# A minibinder against a Streptosporangiales cupin domain

This site posed a problem of mixed chemistry: a binder had to cover aromatic rings and prolines while accommodating the charged side chains and exposed loop backbone around them. The target was the (S)-ureidoglycine aminohydrolase cupin domain-containing protein from Streptosporangiales, possibly just one domain of it.

Target sequence: MTTSTNPVPASEAGIDQVRAIDARNGERFVPPLSDYHLLSSEWSEEEFRVFGGAATSYTGGFWRGEPGAVRFDSWPYDEICFILKGRVAVQDAEGQRKEFGVGESFHIPQGFRGDWITVEPSEKIFIAVSR

Starting binder, 69 residues: DAELNRLISNADLEPDEKRQLRFYIILYVQNGNPAKLAEIEAIIAGLPPEEREAIMRQVRQRRREAQQQ

Co-folded model of the target and the binder:
């Protein structure tokens, strides 16, 4: 028997609210391509929101994506990433690049101007934080 | 959900603004935070009134539905 899908008040949180961060436990969303300035001919990703949103200023979950690149004029929120598979990079407008592979984590500050590059098929935990 | 996604996708907003708008809607729908509602309104303020009203109808509907769960 599955547990309730309704939010549980913070004072009543139980073990059933402790959930693995993966595709199974998240709400699937594929951002429309119109949300992006594409740099590659293709862009493929899936988000699975697992936590946040209730009495909080953040959401997060599991993500997977195929190789590709998109440009941000201003990163829309603070984002914290933990790479579970593959390799990704961020690159600023001057071409300075940082890459992150399995086991690495990083923070992209809101307002960052630069590119997200999925270097190879990748998976991450992500947390988007509102200021 | 399909209607809100269509409205945001077609809005005359920058791509990063669309992503920020979706994020703020998620936060607002879950807890009714008036600061997030104000942020949503600020992002869409430059859109035609009819589009703003359509988006806000969908946002308020989702908020009401979340309160019933």
């Amino acid at each position: 028997m599955t547990t309730s899908t309704n939010p549980v008040p913070a004072s009543e949180a139980g073990i059933d609210q402790v959930r693995a961060i993966d595709a199974r436990n998240g709400e699937r969303f594929v951002p429309p391509l119109s949300d992006y300035h594409l740099l590659s001919s293709e862009w493929s990703e899936e988000e699975f929101r697992v936590f946040g949103g209730a009495a909080t200023s953040y959401t997060g979950g599991f993500w997977r994506g195929e190789p590709g690149a998109v440009r941000f004029d201003s990163w829309p929120y603070d984002e914290i990433c933990f790479i579970l598979k593959g390799r990704v990079a961020v690159q600023d407008a001057e071409g300075q690049r940082k890459e992150f592979g399995v086991g690495e984590s990083f923070h992209i500050p809101q307002g960052f101007r630069g590119d997200w590059i999925t270097v190879e098929p990748s998976e991450k935990i992500f947390i988007a934080v509102s200021r | 959900d399909a209607e809100l996604n269509r409205l945001i996708s077609n809005a005359d907003l920058e791509p990063d603004e669309k992503r920020q708008l979706r994020f703020y809607i998620i936060l607002y729908v879950q807890n009714g935070n008036p600061a997030k509602l104000a942020e949503i309104e600020a992002i869409i303020a430059g859109l035609p009134p009819e589009e703003r009203e359509a988006i806000m109808r969908q946002v308020r509907q989702r908020r009401r539905e979340a309160q019933q769960q």

All structures and binding outcomes here were computed predictions, with nothing measured experimentally. The starting binder laid helix 2 across the site, with a further contact from helix 3. In each round, a script made substitutions in the best design so far, called the reference.

## Helix 1 and the aromatic center

Scoring S9T in round 1 suggested about the same predicted binding, so the reference stayed. In helix 1, the binder's Ser9 had only grazed the target's Pro32 and Ser34. Threonine, a methyl group larger, settled against that proline to no evident benefit.

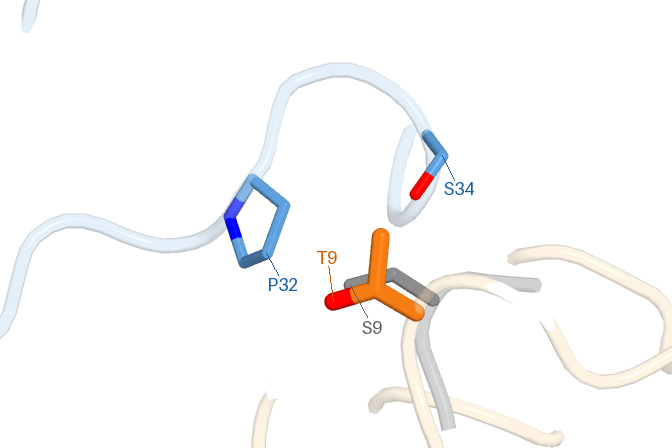
S9T beside the target's Pro32 and Ser34, with the old side chain gray, the new one orange and target residues blue. Each close-up shows one of several predicted models, with close polar atoms joined by dashes; the text goes by what most predictions agree on, which may be fewer bonds.

Under R19K in round 2, predicted binding was better, and the variant became the reference. In helix 2, the binder's Arg19 had formed a salt bridge with the target's Glu47 and hydrogen bonds with its Tyr36 and Tyr77. Lysine kept only the Tyr36 bond among these, and lay against the target's Tyr36, Phe72, Pro76 and Tyr77. Its slimmer tip may have fitted among the rings better than arginine's broad guanidinium group.

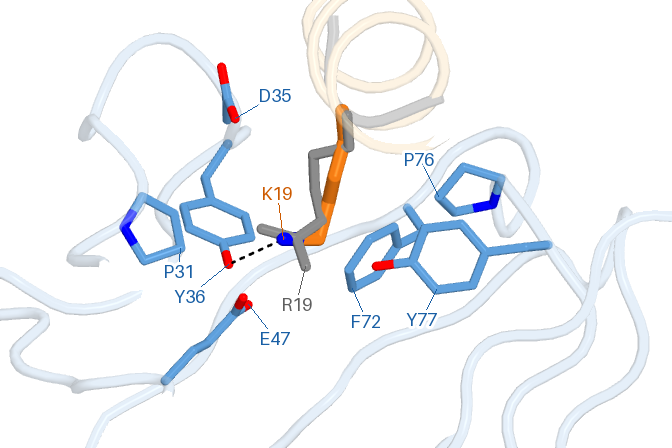
R19K among the target's Tyr36, Glu47, Phe72, Pro76 and Tyr77.

Round 3 compared F23Y with the reference and predicted far worse binding, so it was dropped. Midway along helix 2, the binder's Phe23 had rested against the target's Tyr77, Ala128, Val129 and Ser130. Tyrosine added hydrogen bonds to the target backbone at Ser57 and from Ala128 to Ser130. These may not have repaid the cost of stripping water from a hydroxyl and fitting it into a snug space.

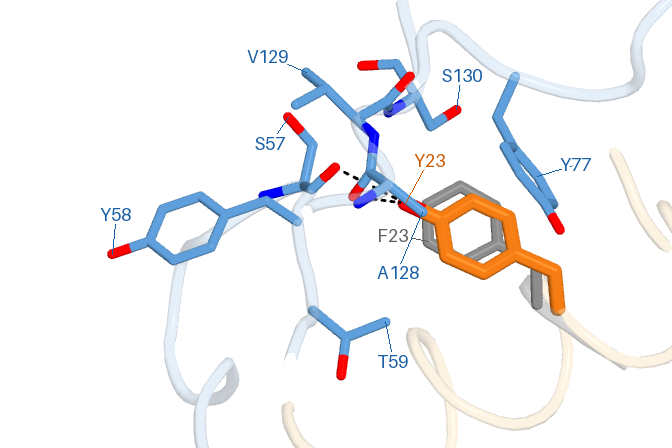
F23Y with the target's Ser57, Tyr77, Ala128, Val129 and Ser130.

## The target loop from Gly52 to Ser57 and the periphery

In round 4, K36E was predicted to bind more strongly than the reference and was carried forward. This helix 3 position exchanged a hydrogen bond to the target's Ser130 for one to its Ser57. Elsewhere, the binder's Ser9 and Lys18 gained contacts with the target's Ser34, while binder Asn31 lost a backbone bond to target Ala54. No single contact clearly explained the gain.

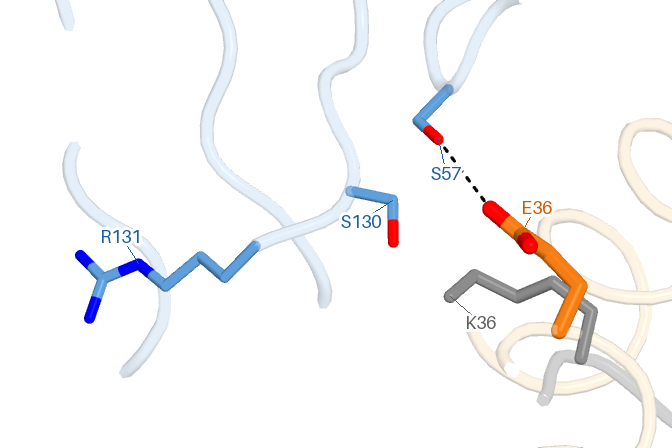
K36E near the target's Ser57, Ser130 and Arg131.

Modelling Q30Y in round 5 suggested far poorer binding, and glutamine stayed. Both side chains, late in helix 2, lay against the target's Gly53. However, the binder's Ser9 and Glu36 lost their hydrogen bonds to the target, and its Phe23 lost contact with target Thr59. The rigid ring may have shifted the whole binder.

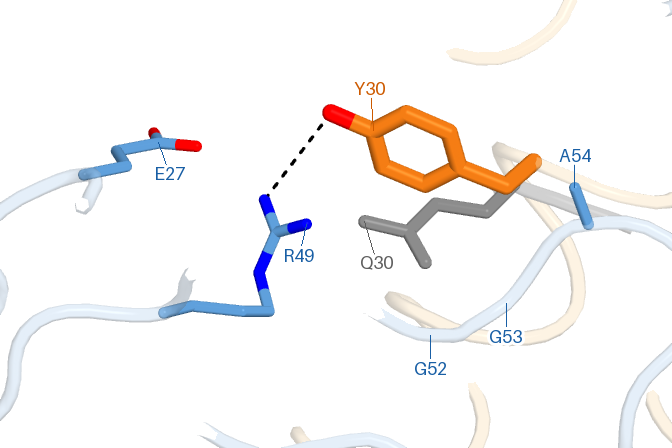
Q30Y near the target's Glu27, Arg49 and Gly53.

With N31L in round 6, computed binding was far worse, and the substitution was discarded. The binder's Asn31 had touched the target's Ala54 and hydrogen-bonded to the backbone of its Thr56. The variant could not be placed reliably on the target. Leucine is similar in size but has no side-chain amide, which suggested that this loop needed a polar partner.

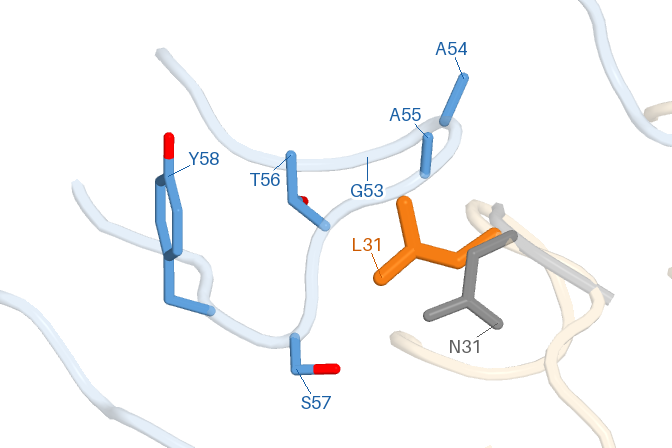
N31L laid onto the earlier pose, beside the target's Ala54, Ala55 and Thr56.

Round 7 set Q67A against the reference and predicted equivalent binding, leaving the reference unchanged. Neither glutamine nor alanine at this helix 4 position made lasting contact with the target, so there was probably little to lose.

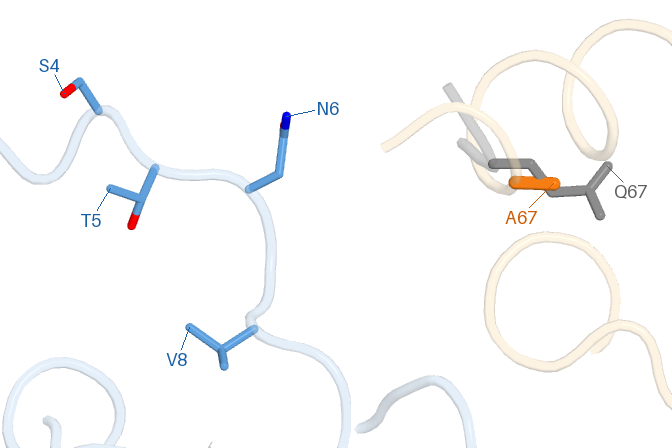
Q67A with the target's Ser4, Thr5, Asn6 and Val8.

## The binding face of helix 2

Against the reference, R22S+L27G in round 8 was predicted to be far weaker and was not kept. The binder's Arg22 had paired with the target's Asp35 and leaned on its Phe29 and Pro32, while binder Leu27 had covered target Ser57, Tyr58 and Thr59. No dependable bound arrangement emerged. Both substitutions removed contact surface, and glycine also tends to destabilize helices, but their effects could not be separated.

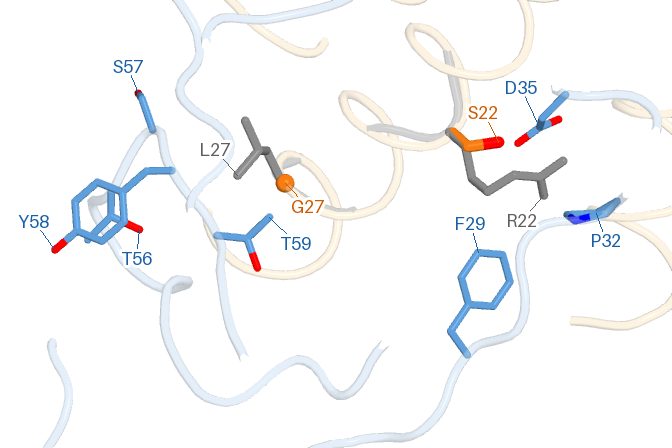
R22S+L27G laid onto the earlier pose, with the target's Phe29, Pro32, Asp35, Ser57 and Tyr58.

Scoring I26Y in round 9 suggested better predicted binding, making this the new reference. The binder's Ile26 had touched the target's Arg49, and tyrosine reached both that residue and Thr59. A flat ring can lie along an arginine side chain, which may have suited this strand surface. Meanwhile, binder Asn31 moved from target Ala54 to Ala55, and binder Arg22 lost contact with target Phe29.

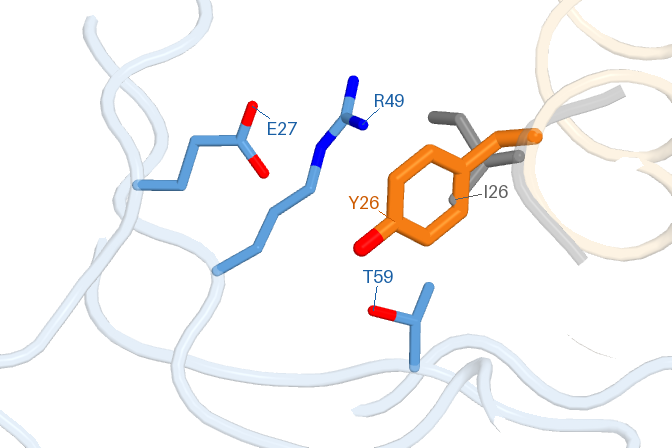
I26Y beside the target's Glu27, Arg49 and Thr59.

Under Q30R in round 10, modelled binding was far worse, and the reference stood. The binder's Gln30 had rested on the target's Gly53, whereas the arginine variant had no trustworthy placement. That modest original contact did not explain so large a loss.

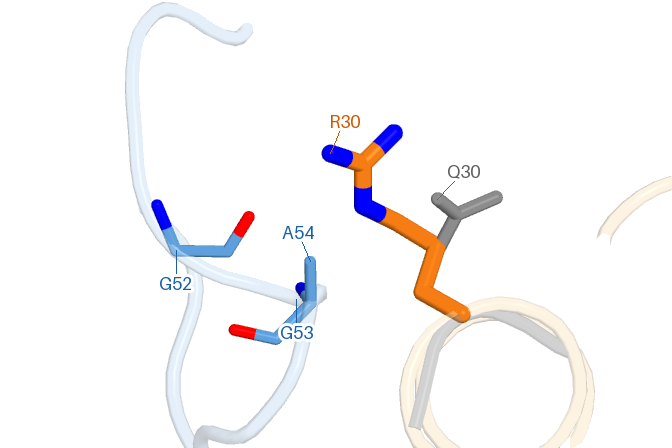
Q30R laid onto the earlier pose, near the target's Gly52, Gly53 and Ala54.

Round 11 tested K19W, which was predicted to bind far worse than the reference and was dropped. The binder's Lys19 had fitted among the target's Asp35, Tyr36, Phe72 and Pro76, hydrogen-bonding to the tyrosine. With tryptophan, the binder's position became uncertain, plausibly because the bulky indole could not follow the path of a flexible chain.

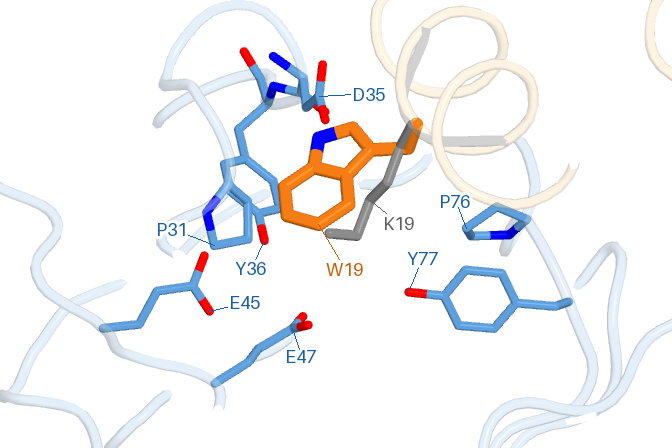
K19W laid onto the earlier pose, among the target's Asp35, Tyr36, Pro76 and Tyr77.

Relative to the reference, F23K in round 12 gave far weaker computed binding, so phenylalanine stayed. The binder's Phe23 had contacted the target's Thr59, Tyr77 and Ala128 to Ser130, and the lysine variant yielded no reliable complex. Together with F23Y, this suggested a pocket suited to a nonpolar ring and intolerant of a buried charge or hydroxyl.

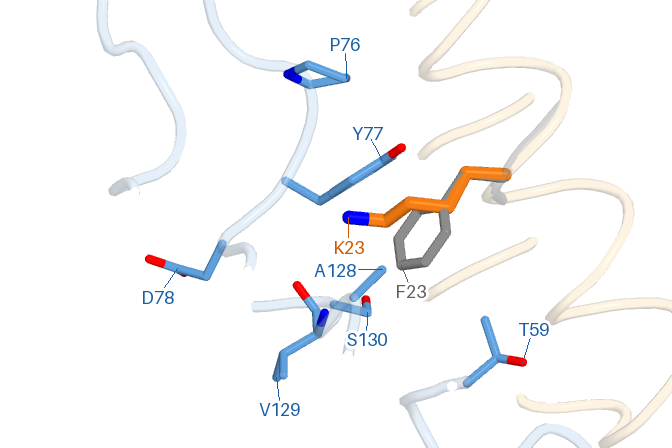
F23K laid onto the earlier pose, with the target's Thr59, Tyr77, Ala128 and Val129.

Modelling the reversal K19R in round 13 suggested poorer binding, and lysine was retained. Arginine recovered its salt bridge to the target's Glu47 and its hydrogen bond to Tyr77, but lacked lysine's contact with target Phe72. As in round 2, fit seemed to matter more than additional polar bonds.

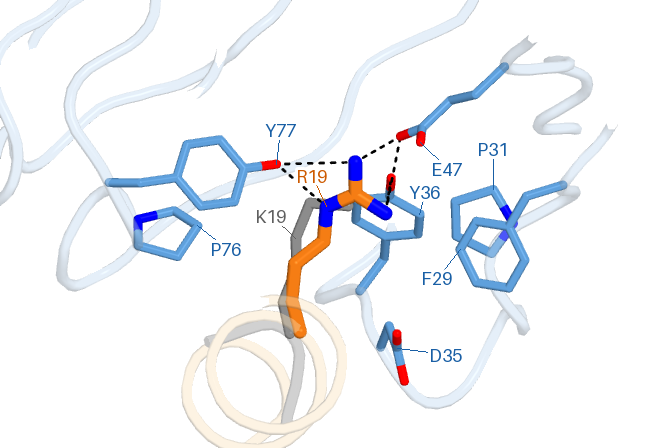
K19R among the target's Pro31, Tyr36, Glu47 and Tyr77.

With R22N in round 14, predicted binding was far worse, and arginine stayed. The binder's Arg22 had lain against the target's Pro32 and formed a salt bridge with its Asp35, but the variant found no well-defined position. Short, neutral asparagine probably lacked the necessary reach and charge, as serine may have in round 8.

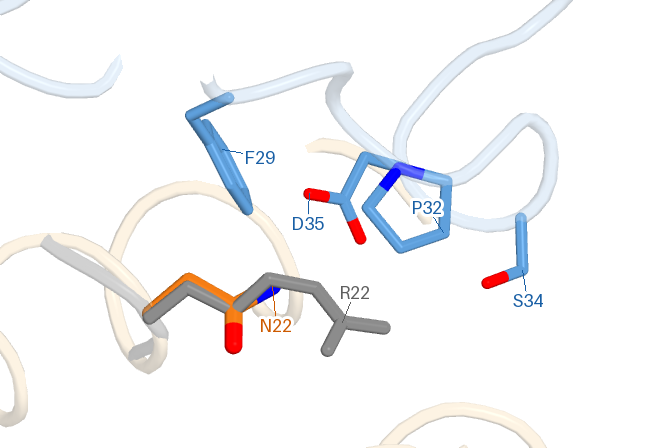
R22N laid onto the earlier pose, near the target's Pro32, Ser34 and Asp35.

## The charged rim

Round 15 compared E39K with the reference and predicted better binding, so it was adopted. In helix 3, the binder's Glu39 had made no persistent target contact. Lysine hydrogen-bonded to the target's Ser130 and the backbone of its Arg131. Unlike a carboxylate, an ammonium group donates hydrogen bonds, which probably suited the oxygens at this end of the target chain.

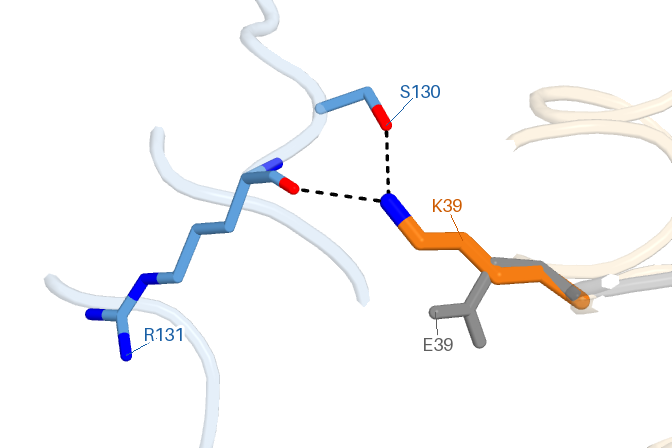
E39K beside the target's Ser130 and Arg131.

In round 16, K18Y was computed to bind far more weakly than the reference and was set aside. Early in helix 2, the binder's Lys18 had touched the target's Ser34, whereas tyrosine met its Asp35. The binder's Pro15 lost contact with target Asp35 and Tyr36, suggesting that the ring had unseated the start of the helix.

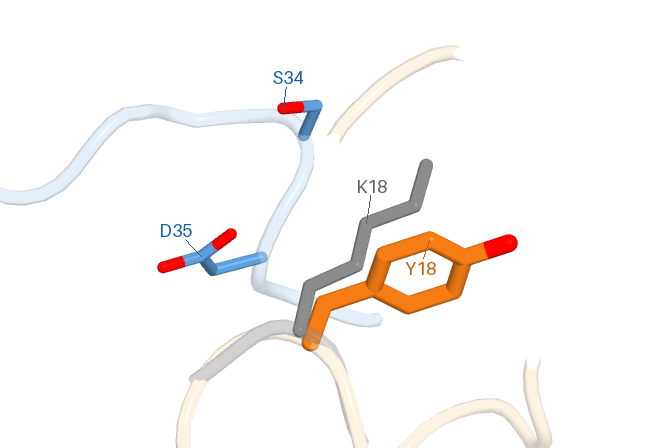
K18Y beside the target's Ser34 and Asp35.

Scoring E14R+Q30R in round 17 suggested better predicted binding, and both were kept. In the loop before helix 2, the binder's Glu14 had sat near the like-charged Asp73 of the target, and arginine replaced that repulsion with a salt bridge. Binder Arg30 retained the contact with target Gly53 and paired with target Glu27, while binder Asp16 lost its backbone bonds to target Asp73 and Ser74. Neither substitution could be credited separately: E14R was never tried alone, and Q30R alone had fared far worse in a design that also lacked Lys39.

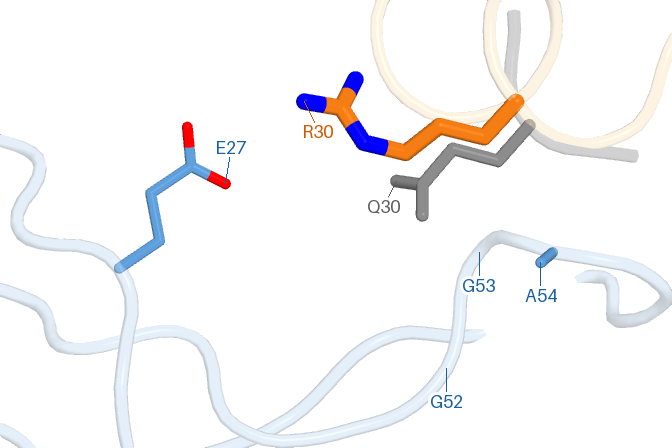
Q30R with the target's Glu27, Gly52, Gly53 and Ala54.

## The whole interface

The best design combined E14R+R19K+I26Y+Q30R+K36E+E39K. It was predicted to bind far better than the starting binder, with a confidently modelled interface.

Final binder: DAELNRLISNADLRPDEKKQLRFYIYLYVRNGNPAELAKIEAIIAGLPPEEREAIMRQVRQRRREAQQQ

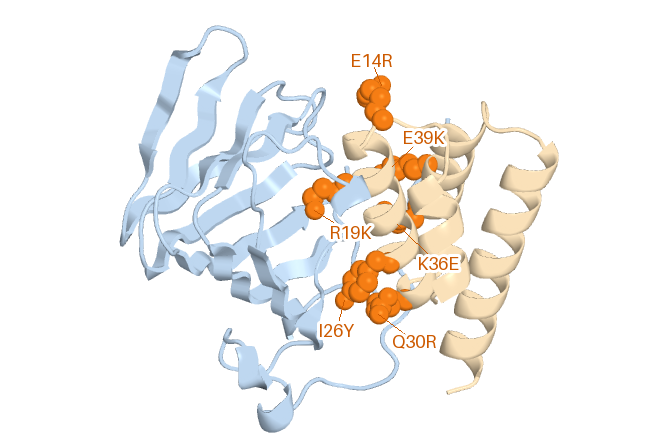
The final complex, with the target pale blue, the binder pale orange and side chains that differ from the start as orange spheres.

The predictions favored an interface carried by binder helix 2. Its center called for a slender lysine at 19 among the target's rings, a long cation at 22 facing target Asp35, and a nonpolar phenylalanine at 23. Further along, they favored tyrosine at 26 against target Arg49 and a small amide at 31 to bond with loop backbone. Binder Leu27 supplied packing, although it was never tested alone.

At the rim, the predictions favored binder Glu36 and Lys39 near target Ser130, along with arginines at 14 and 30, introduced together, facing target Asp73 and Glu27. They argued against tyrosine at binder positions 18 and 30, tryptophan or arginine at 19, a short neutral residue at 22, a hydroxyl or positive charge at 23, and leucine at 31. In the center, extra hydrogen bonds were a poor reason to replace a side chain that already fitted.